# Fitting a nanobody to ribosomal protein uS10

How can a binder grip a surface that mixes hydrophobic side chains, charges and exposed backbone? This site on the small ribosomal subunit protein uS10 offers all three, across helices, a loop and a strand. Covering hydrophobic groups usually pays, but polar groups buried alongside them need partners to replace water.

Target sequence: MAFKDTGKAPVEAEVAIHRIRITLTSRNVKSLEKVCADLIRGAKEKSLKVKGPVRMPTKTLRITTRKTPCGEGSKTWDRFQMRIHKRLIDLHSPSEIVKQITSISIEPGVEVEVTIADA

Starting nanobody: EVQLVESGGGVVQPGGSLRLSCAASGFTNPINAMYWYRQAAGIERELIASIYKNGRTKYVDSVKGRFTISRDNSENTMYLQMNSLRAEDTGLYYCTANSWEERPGTFRLQHYWGQGTLVTVSS

The two are predicted to dock like this:
């Protein structure tokens, strides 16, 4: 076969597909659930394999302060608590596609971190 | 250095109008979304309007039909047109924006805040 060396074709640019974990955290569980649902829908529209959302244990931040120093309750404490909810979504996707899926649906009260697993 | 600078705040009578501006500079990555928050005295900041990269907007119910968010992508400037202002609209108005920040093996959606511009609606 002497004549087959005519085309070099970087036409199909190979986009590296990675195992991707999207970590979402928020103090507002309704916003978190909505964002997760939107992300999963977006991933399915792009025909991606998606796993999740996985609910991680809610982190409770407690702030302990003293009550007024007067009276019988001089050792009385006030406690305030804040709940931080966390979800994980796993995908197999190019990283650029994940940025597209997440760019429209994320509210400012939801933190998003995307982790790419290396080979 | 990322900076968000608000302007256009002031004192206005009920029923009046103001236009707030937010100039963004120092972003090394494209801005993903921009937002307006407001904070009345003694209350936590509340999200009142959002504009996304695709031009989609969202509003809290108390401002729907009265406020309009817009964005000039060529100058990285966001606006909030506030009409039919009410006394309860008084507060400090903050511009916010986010962009993707890359680290080895991760990217994180990073949020930035301006210093705020004061709006007072009073007789």
């Amino acid at each position: 076969m002497a004549f087959k060396d005519t085309g070099k074709a970087p036409v199909e640019a190979e986009v590296a597909i990675h195992r991707i974990r999207i970590t979402l955290t928020s103090r507002n569980v309704k916003s978190l659930e909505k964002v997760c649902a939107d992300l999963i829908r977006g991933a399915k529209e792009k025909s991606l394999k998606v796993k999740g959302p996985v609910r991680m244990p809610t982190k409770t931040l407690r702030i302990t302060t003293r009550k007024t120093p007067c009276g019988e309750g001089s050792k009385t404490w006030d406690r305030f608590q804040m709940r931080i909810h966390k979800r994980l979504i796993d995908l197999h996707s190019p990283s650029e596609i994940v940025k597209q899926i997440t760019s429209i649906s994320i509210e400012p009260g939801v933190e998003v971190e995307v982790t790419i697993a290396d080979a | 250095e990322v900076q968000l600078v608000e302007s256009g705040g002031g004192v206005v009578q009920p029923g009046g109008s103001l236009r707030l501006s937010c100039a963004a500079s120092g972003f090394t990555n494209p801005i993903n979304a921009m937002y307006w928050y407001r904070q009345a005295a003694g209350i936590e900041r509340e999200l009142i309007a959002s504009i996304y990269k695709n031009g989609r907007t969202k509003y809290v119910d108390s401002v729907k039909g009265r406020f309009t968010i817009s964005r000039d992508n060529s100058e990285n400037t966001m606006y909030l047109q506030m009409n039919s202002l009410r006394a309860e609209d008084t507060g400090l108005y903050y511009c916010t924006a986010n962009s993707w920040e890359e680290r080895p093996g991760t990217f994180r959606l990073q949020h930035y805040w301006g210093q705020g511009t004061l709006v007072t609606v009073s007789s």

Numbering is sequential along each chain rather than by an antibody scheme. Nothing here is measured in a laboratory: structures and outcomes alike are computed predictions.

## Step 1: K58→E

Does K58→E, in CDR2, strengthen the binder's hold?

Result: No, predicted binding stays roughly where it was. Repulsion near target K34 gives way to a salt bridge, perhaps too exposed to water to matter. K58 stays.

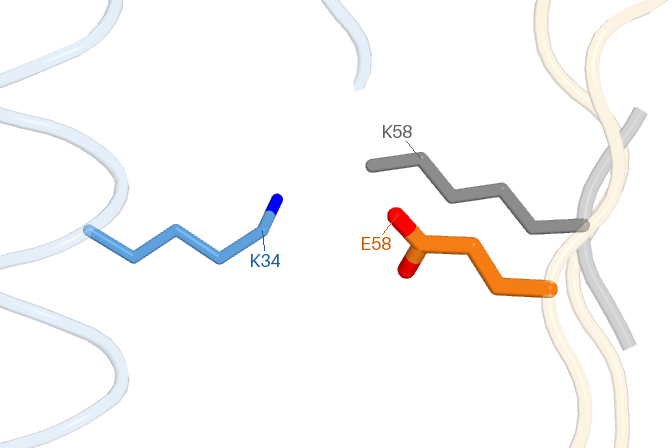
K58→E near target K34, with the old side chain gray, the new one orange and target residues blue. In every panel, a dashed line is a polar contact in that particular model; the description keeps to bonds found in a majority of the models.

## Step 2: F107→L

How does F107→L, in CDR3, alter recognition of the target?

Result: Predicted recognition is essentially unchanged. Like the ring, leucine lies against target K99, V114 and I116 and pairs its backbone with V114. Either hydrophobic group seems to serve, and F107 stays.

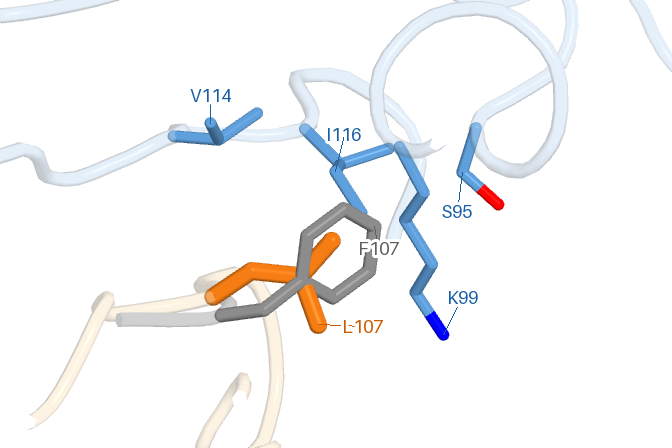
F107→L with target S95, K99, V114 and I116.

## Step 3: H111→Y

Does H111→Y, in CDR3, favour binding or disfavour it?

Result: The prediction favours it. Both rings touch target P108, but the larger tyrosine may cover the proline better. Binder Y52 also gains a hydrogen bond to the target's I106 backbone, and binder N54 reaches target I104. The edit is kept.

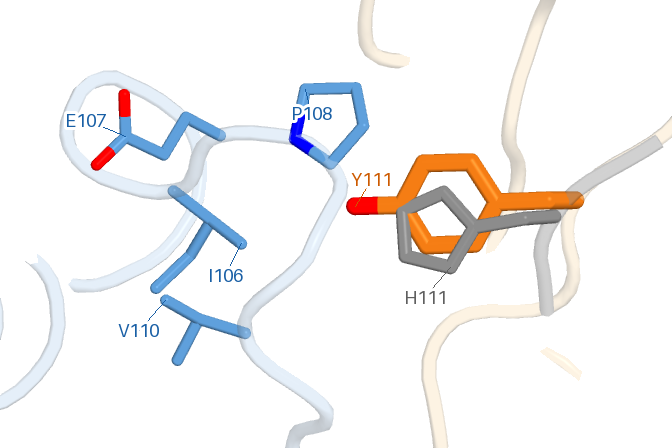
H111→Y with target I106, E107, P108 and V110.

## Step 4: Y35→T + Y111→V

Does the Y35→T + Y111→V variant bind less or more avidly than the best design so far?

Result: Less avidly, as modelled. Both tyrosines touch target P108, and Y35, in CDR1, also hydrogen-bonds to the target's I106 backbone. Neither replacement makes steady contact, probably for lack of reach. Their effects cannot be separated, and both are dropped.

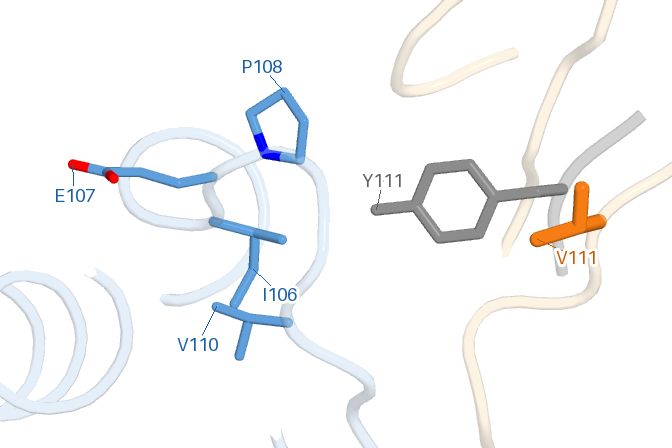
Y111→V with target I106, E107, P108 and V110.

## Step 5: N32→L + G105→Y

Does N32→L + G105→Y tighten the grip on the target?

Result: No, expected binding is about the same. CDR1 position 32 trades target S103 for I106. CDR3 position 105 keeps its backbone hydrogen bond with target I116, while the added ring finds no partner. Neither edit is kept.

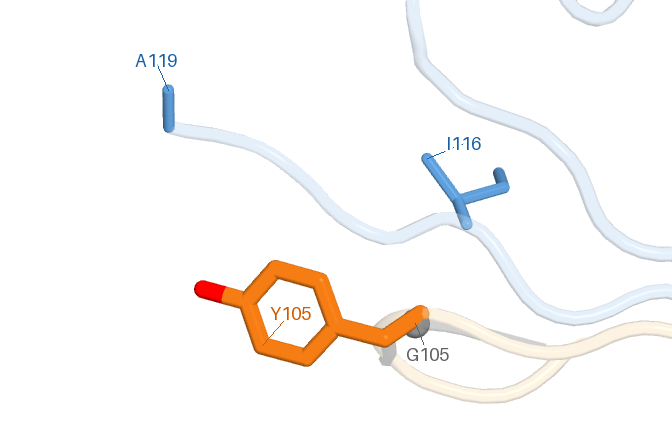
G105→Y with target I116 and A119.

## Step 6: L109→A

What does L109→A, in CDR3, do to recognition?

Result: Predicted recognition improves. Alanine gives up side-chain contact with target I106 and V112 but preserves backbone pairing with V112. Binder Y37 gains a hydrogen bond to the target's P108 backbone, and binder K58 leaves target K34 for a salt bridge with D38. Removing bulk may let the surfaces settle together. A109 is carried forward.

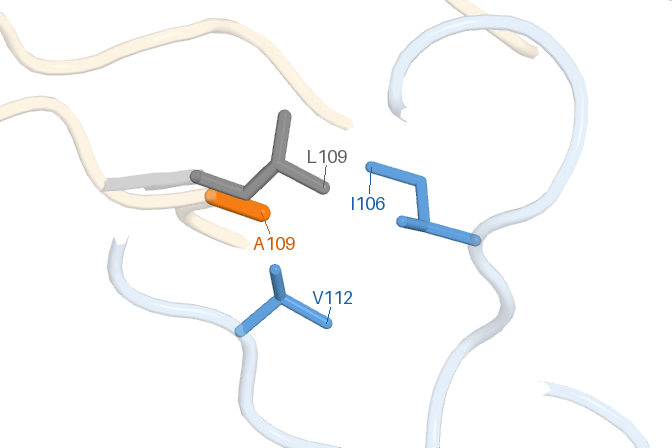
L109→A with target I106 and V112.

## Step 7: N32→Y + R108→K

Is binding favoured or disfavoured by N32→Y + R108→K?

Result: Disfavoured, by prediction. Y32 touches target K99 and S103 but lacks asparagine's hydrogen bond to the S103 backbone. In CDR3, lysine meets target E113 as arginine does. With gains and losses elsewhere too, the cause is unclear. Both edits are dropped.

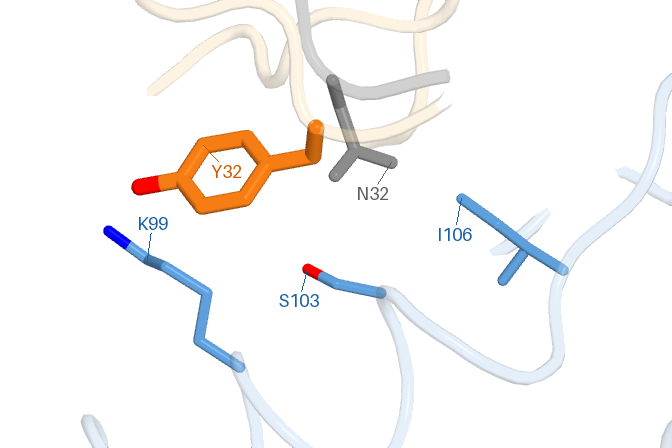
N32→Y with target K99, S103 and I106.

## Step 8: F107→L

With Y111 and A109 in place, does F107→L make binding less or more avid?

Result: About equally avid in the model. Leucine retains target K99, V114 and the backbone pairing, and losing I116 apparently costs little. F107 stays.

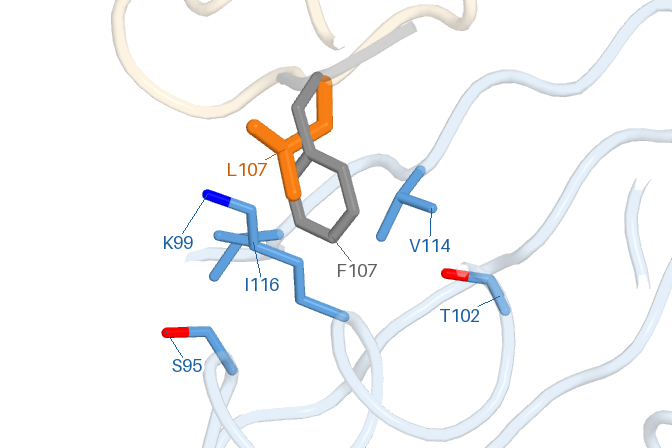
F107→L with target K99, T102, V114 and I116.

## Step 9: N32→G

Does N32→G strengthen binding?

Result: No, predicted binding hardly moves. Glycine lets go of target S103, hydrogen bond included, so losing that bond is unlikely to explain step 7 by itself. N32 stays.

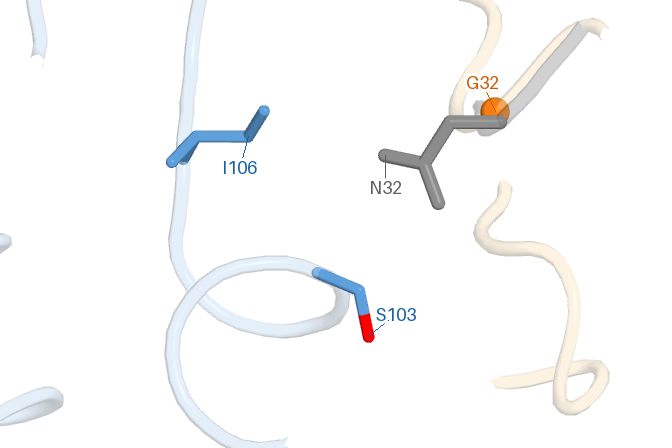
N32→G with target S103 and I106.

## Step 10: T106→W + F107→Y

How does T106→W + F107→Y, in CDR3, change recognition?

Result: Computed recognition improves. Where threonine only grazes the target strand, tryptophan rests against E113 and hydrogen-bonds to it. Y107 keeps phenylalanine's contacts and adds a hydrogen bond to the target's K99 backbone. Rings bearing polar groups plausibly suit this mixed surface, though neither edit can take sole credit. Both are kept.

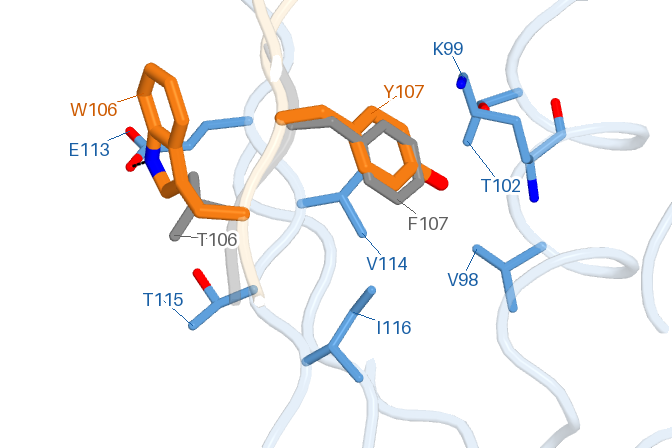
T106→W + F107→Y with target K99, E113, V114, T115 and I116.

## Step 11: T96→E

Does T96→E, at the base of CDR3, work for or against binding?

Result: Strongly against it, in the prediction. Threonine sits against target P108, whereas glutamate scarcely brushes it, and binder Y37 loses its hydrogen bond to that proline's backbone. A longer, charged side chain probably fits poorly beside this nonpolar ring. T96 stays.

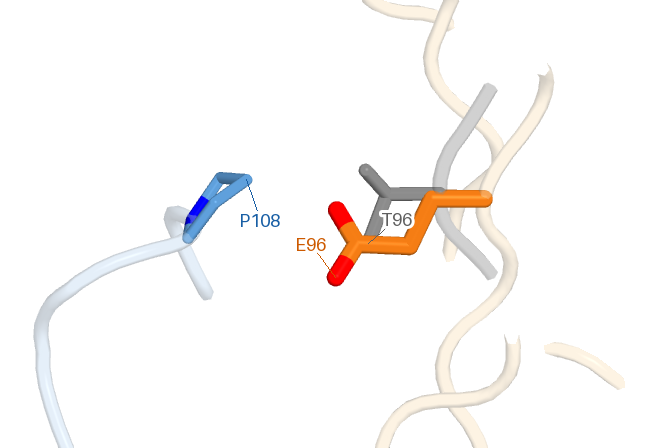
T96→E with target P108.

## Step 12: Y52→F

Does Y52→F, in CDR2, make the nanobody bind less or more avidly?

Result: About as avidly, by prediction. The ring still covers target S103 and I104. The hydrogen bond to the target's I106 backbone disappears, suggesting the hydroxyl is dispensable. Y52 stays.

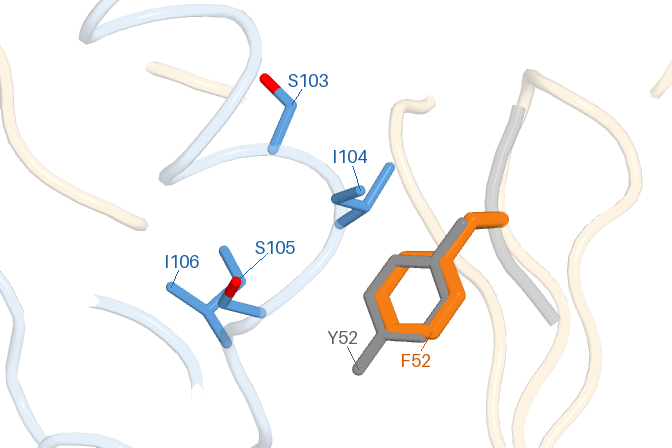
Y52→F with target S103, I104, S105 and I106.

## Step 13: Y107→N

Does Y107→N give the binder a firmer hold?

Result: No, predicted binding gets far weaker. Backbone pairing with target V114 survives, but side-chain contact with K99, V114 and I116 vanishes, as does the hydrogen bond to K99. Since leucine can stand in for phenylalanine here, lost hydrophobic bulk is the likely cause. Y107 stays.

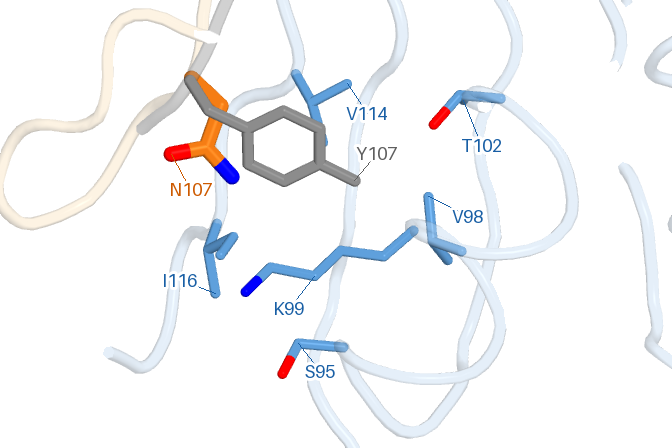
Y107→N with target V98, K99, V114 and I116.

## Step 14: W100→Y

How does recognition respond to W100→Y, in CDR3?

Result: Modelled recognition worsens. Tyrosine still touches target K99 and I106 and hydrogen-bonds to S103, even adding a bond to its backbone. However, it no longer lies snugly over T102 and S103, so tryptophan's broader face seems to suit this helix better. W100 stays.

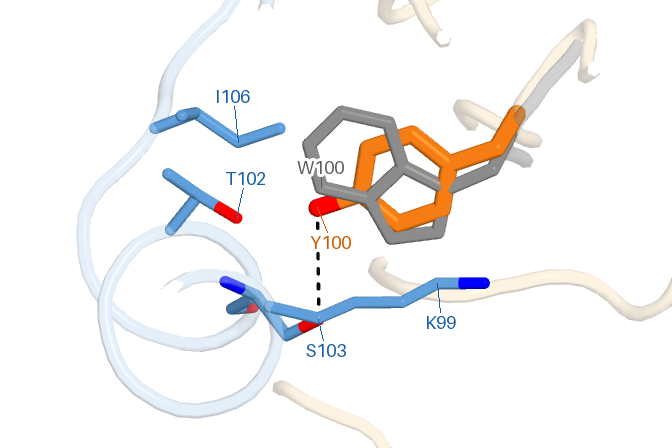
W100→Y with target K99, T102, S103 and I106.

## Step 15: Y107→F + Y111→S

Does Y107→F + Y111→S favour or disfavour binding?

Result: It is predicted to disfavour it heavily. Position 107 loses its hydrogen bond to the target's K99 backbone. S111 still touches target P108 but gives up tyrosine's contact with E107, including a hydrogen bond to its backbone. Either edit could contribute, and both are dropped.

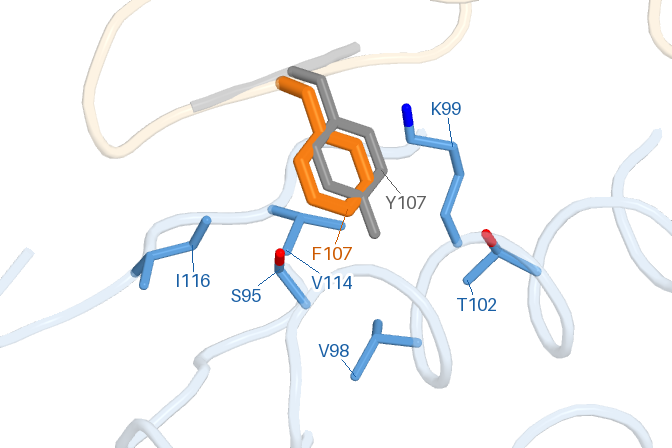
Y107→F with target K99, T102, V114 and I116.

## Step 16: Y107→F + Y111→A

Is the Y107→F + Y111→A variant less or more avid than the best design so far?

Result: Far less avid, as computed. The same bonds to target K99 and E107 disappear, and F107 also loses target I116. Phenylalanine serves at 107 in earlier designs, which casts suspicion on shrinking 111 without isolating it. Neither edit is kept.

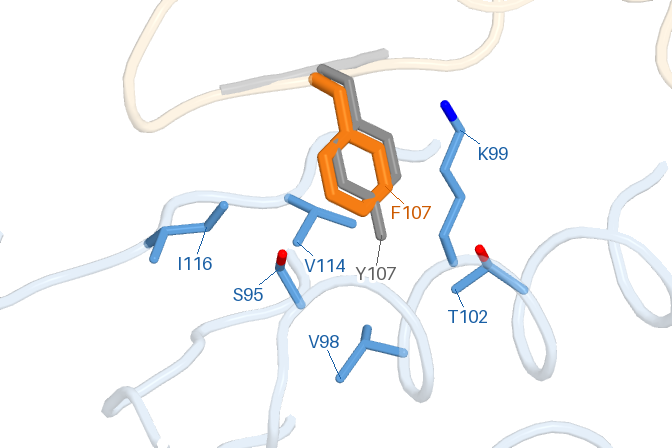
Y107→F with target V98, K99, V114 and I116.

## Step 17: R56→S

Does R56→S, in CDR2, strengthen the hold on the target?

Result: No, expected binding stays about level. Serine loses a salt bridge with target D38 and a hydrogen bond to the I104 backbone. Relief of repulsion from target R41 may compensate, as may a new bond from binder K58 to that backbone. R56 stays.

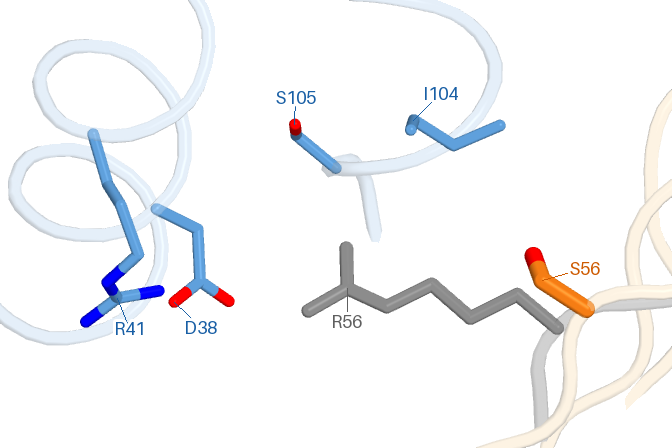
R56→S with target D38, R41, I104 and S105.

## The resulting design

The best design overall carries H111→Y + L109→A + T106→W + F107→Y, all in CDR3. It is predicted to bind far better than the start, with a confidently modelled interface.

Final sequence: EVQLVESGGGVVQPGGSLRLSCAASGFTNPINAMYWYRQAAGIERELIASIYKNGRTKYVDSVKGRFTISRDNSENTMYLQMNSLRAEDTGLYYCTANSWEERPGWYRAQYYWGQGTLVTVSS

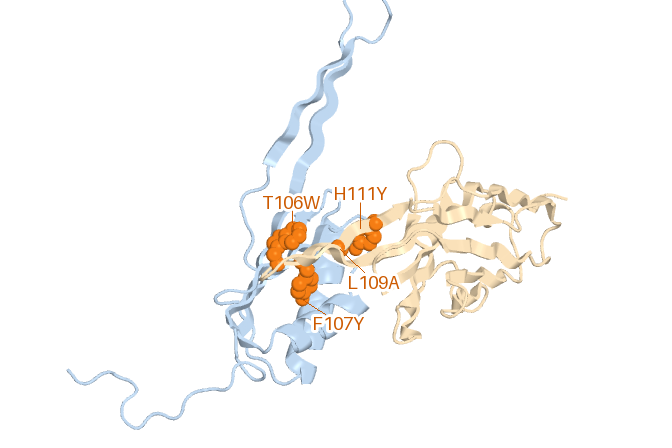
The final complex, with the target pale blue, the binder pale orange and side chains that differ from the start as orange spheres.

## What this target wants

The predictions favour a CDR3 whose backbone pairs with the target strand, joining binder positions 105, 107 and 109 to target I116, V114 and V112. Small alanine does better than leucine at 109, while 107 needs hydrophobic bulk and does best as tyrosine together with W106. Against the neighbouring helix, binder position 100 prefers tryptophan to tyrosine.

Around target P108, the favoured arrangement is binder Y35, Y37 and Y111 with compact, uncharged T96. Of those tyrosines, only Y111 has support from an isolated edit.

The predictions argue against glutamate at binder position 96, asparagine at 107 and probably small residues at 111, although those appear only in paired edits. Changing the charge at binder position 56 or 58, or removing the Y52 hydroxyl, makes little computed difference.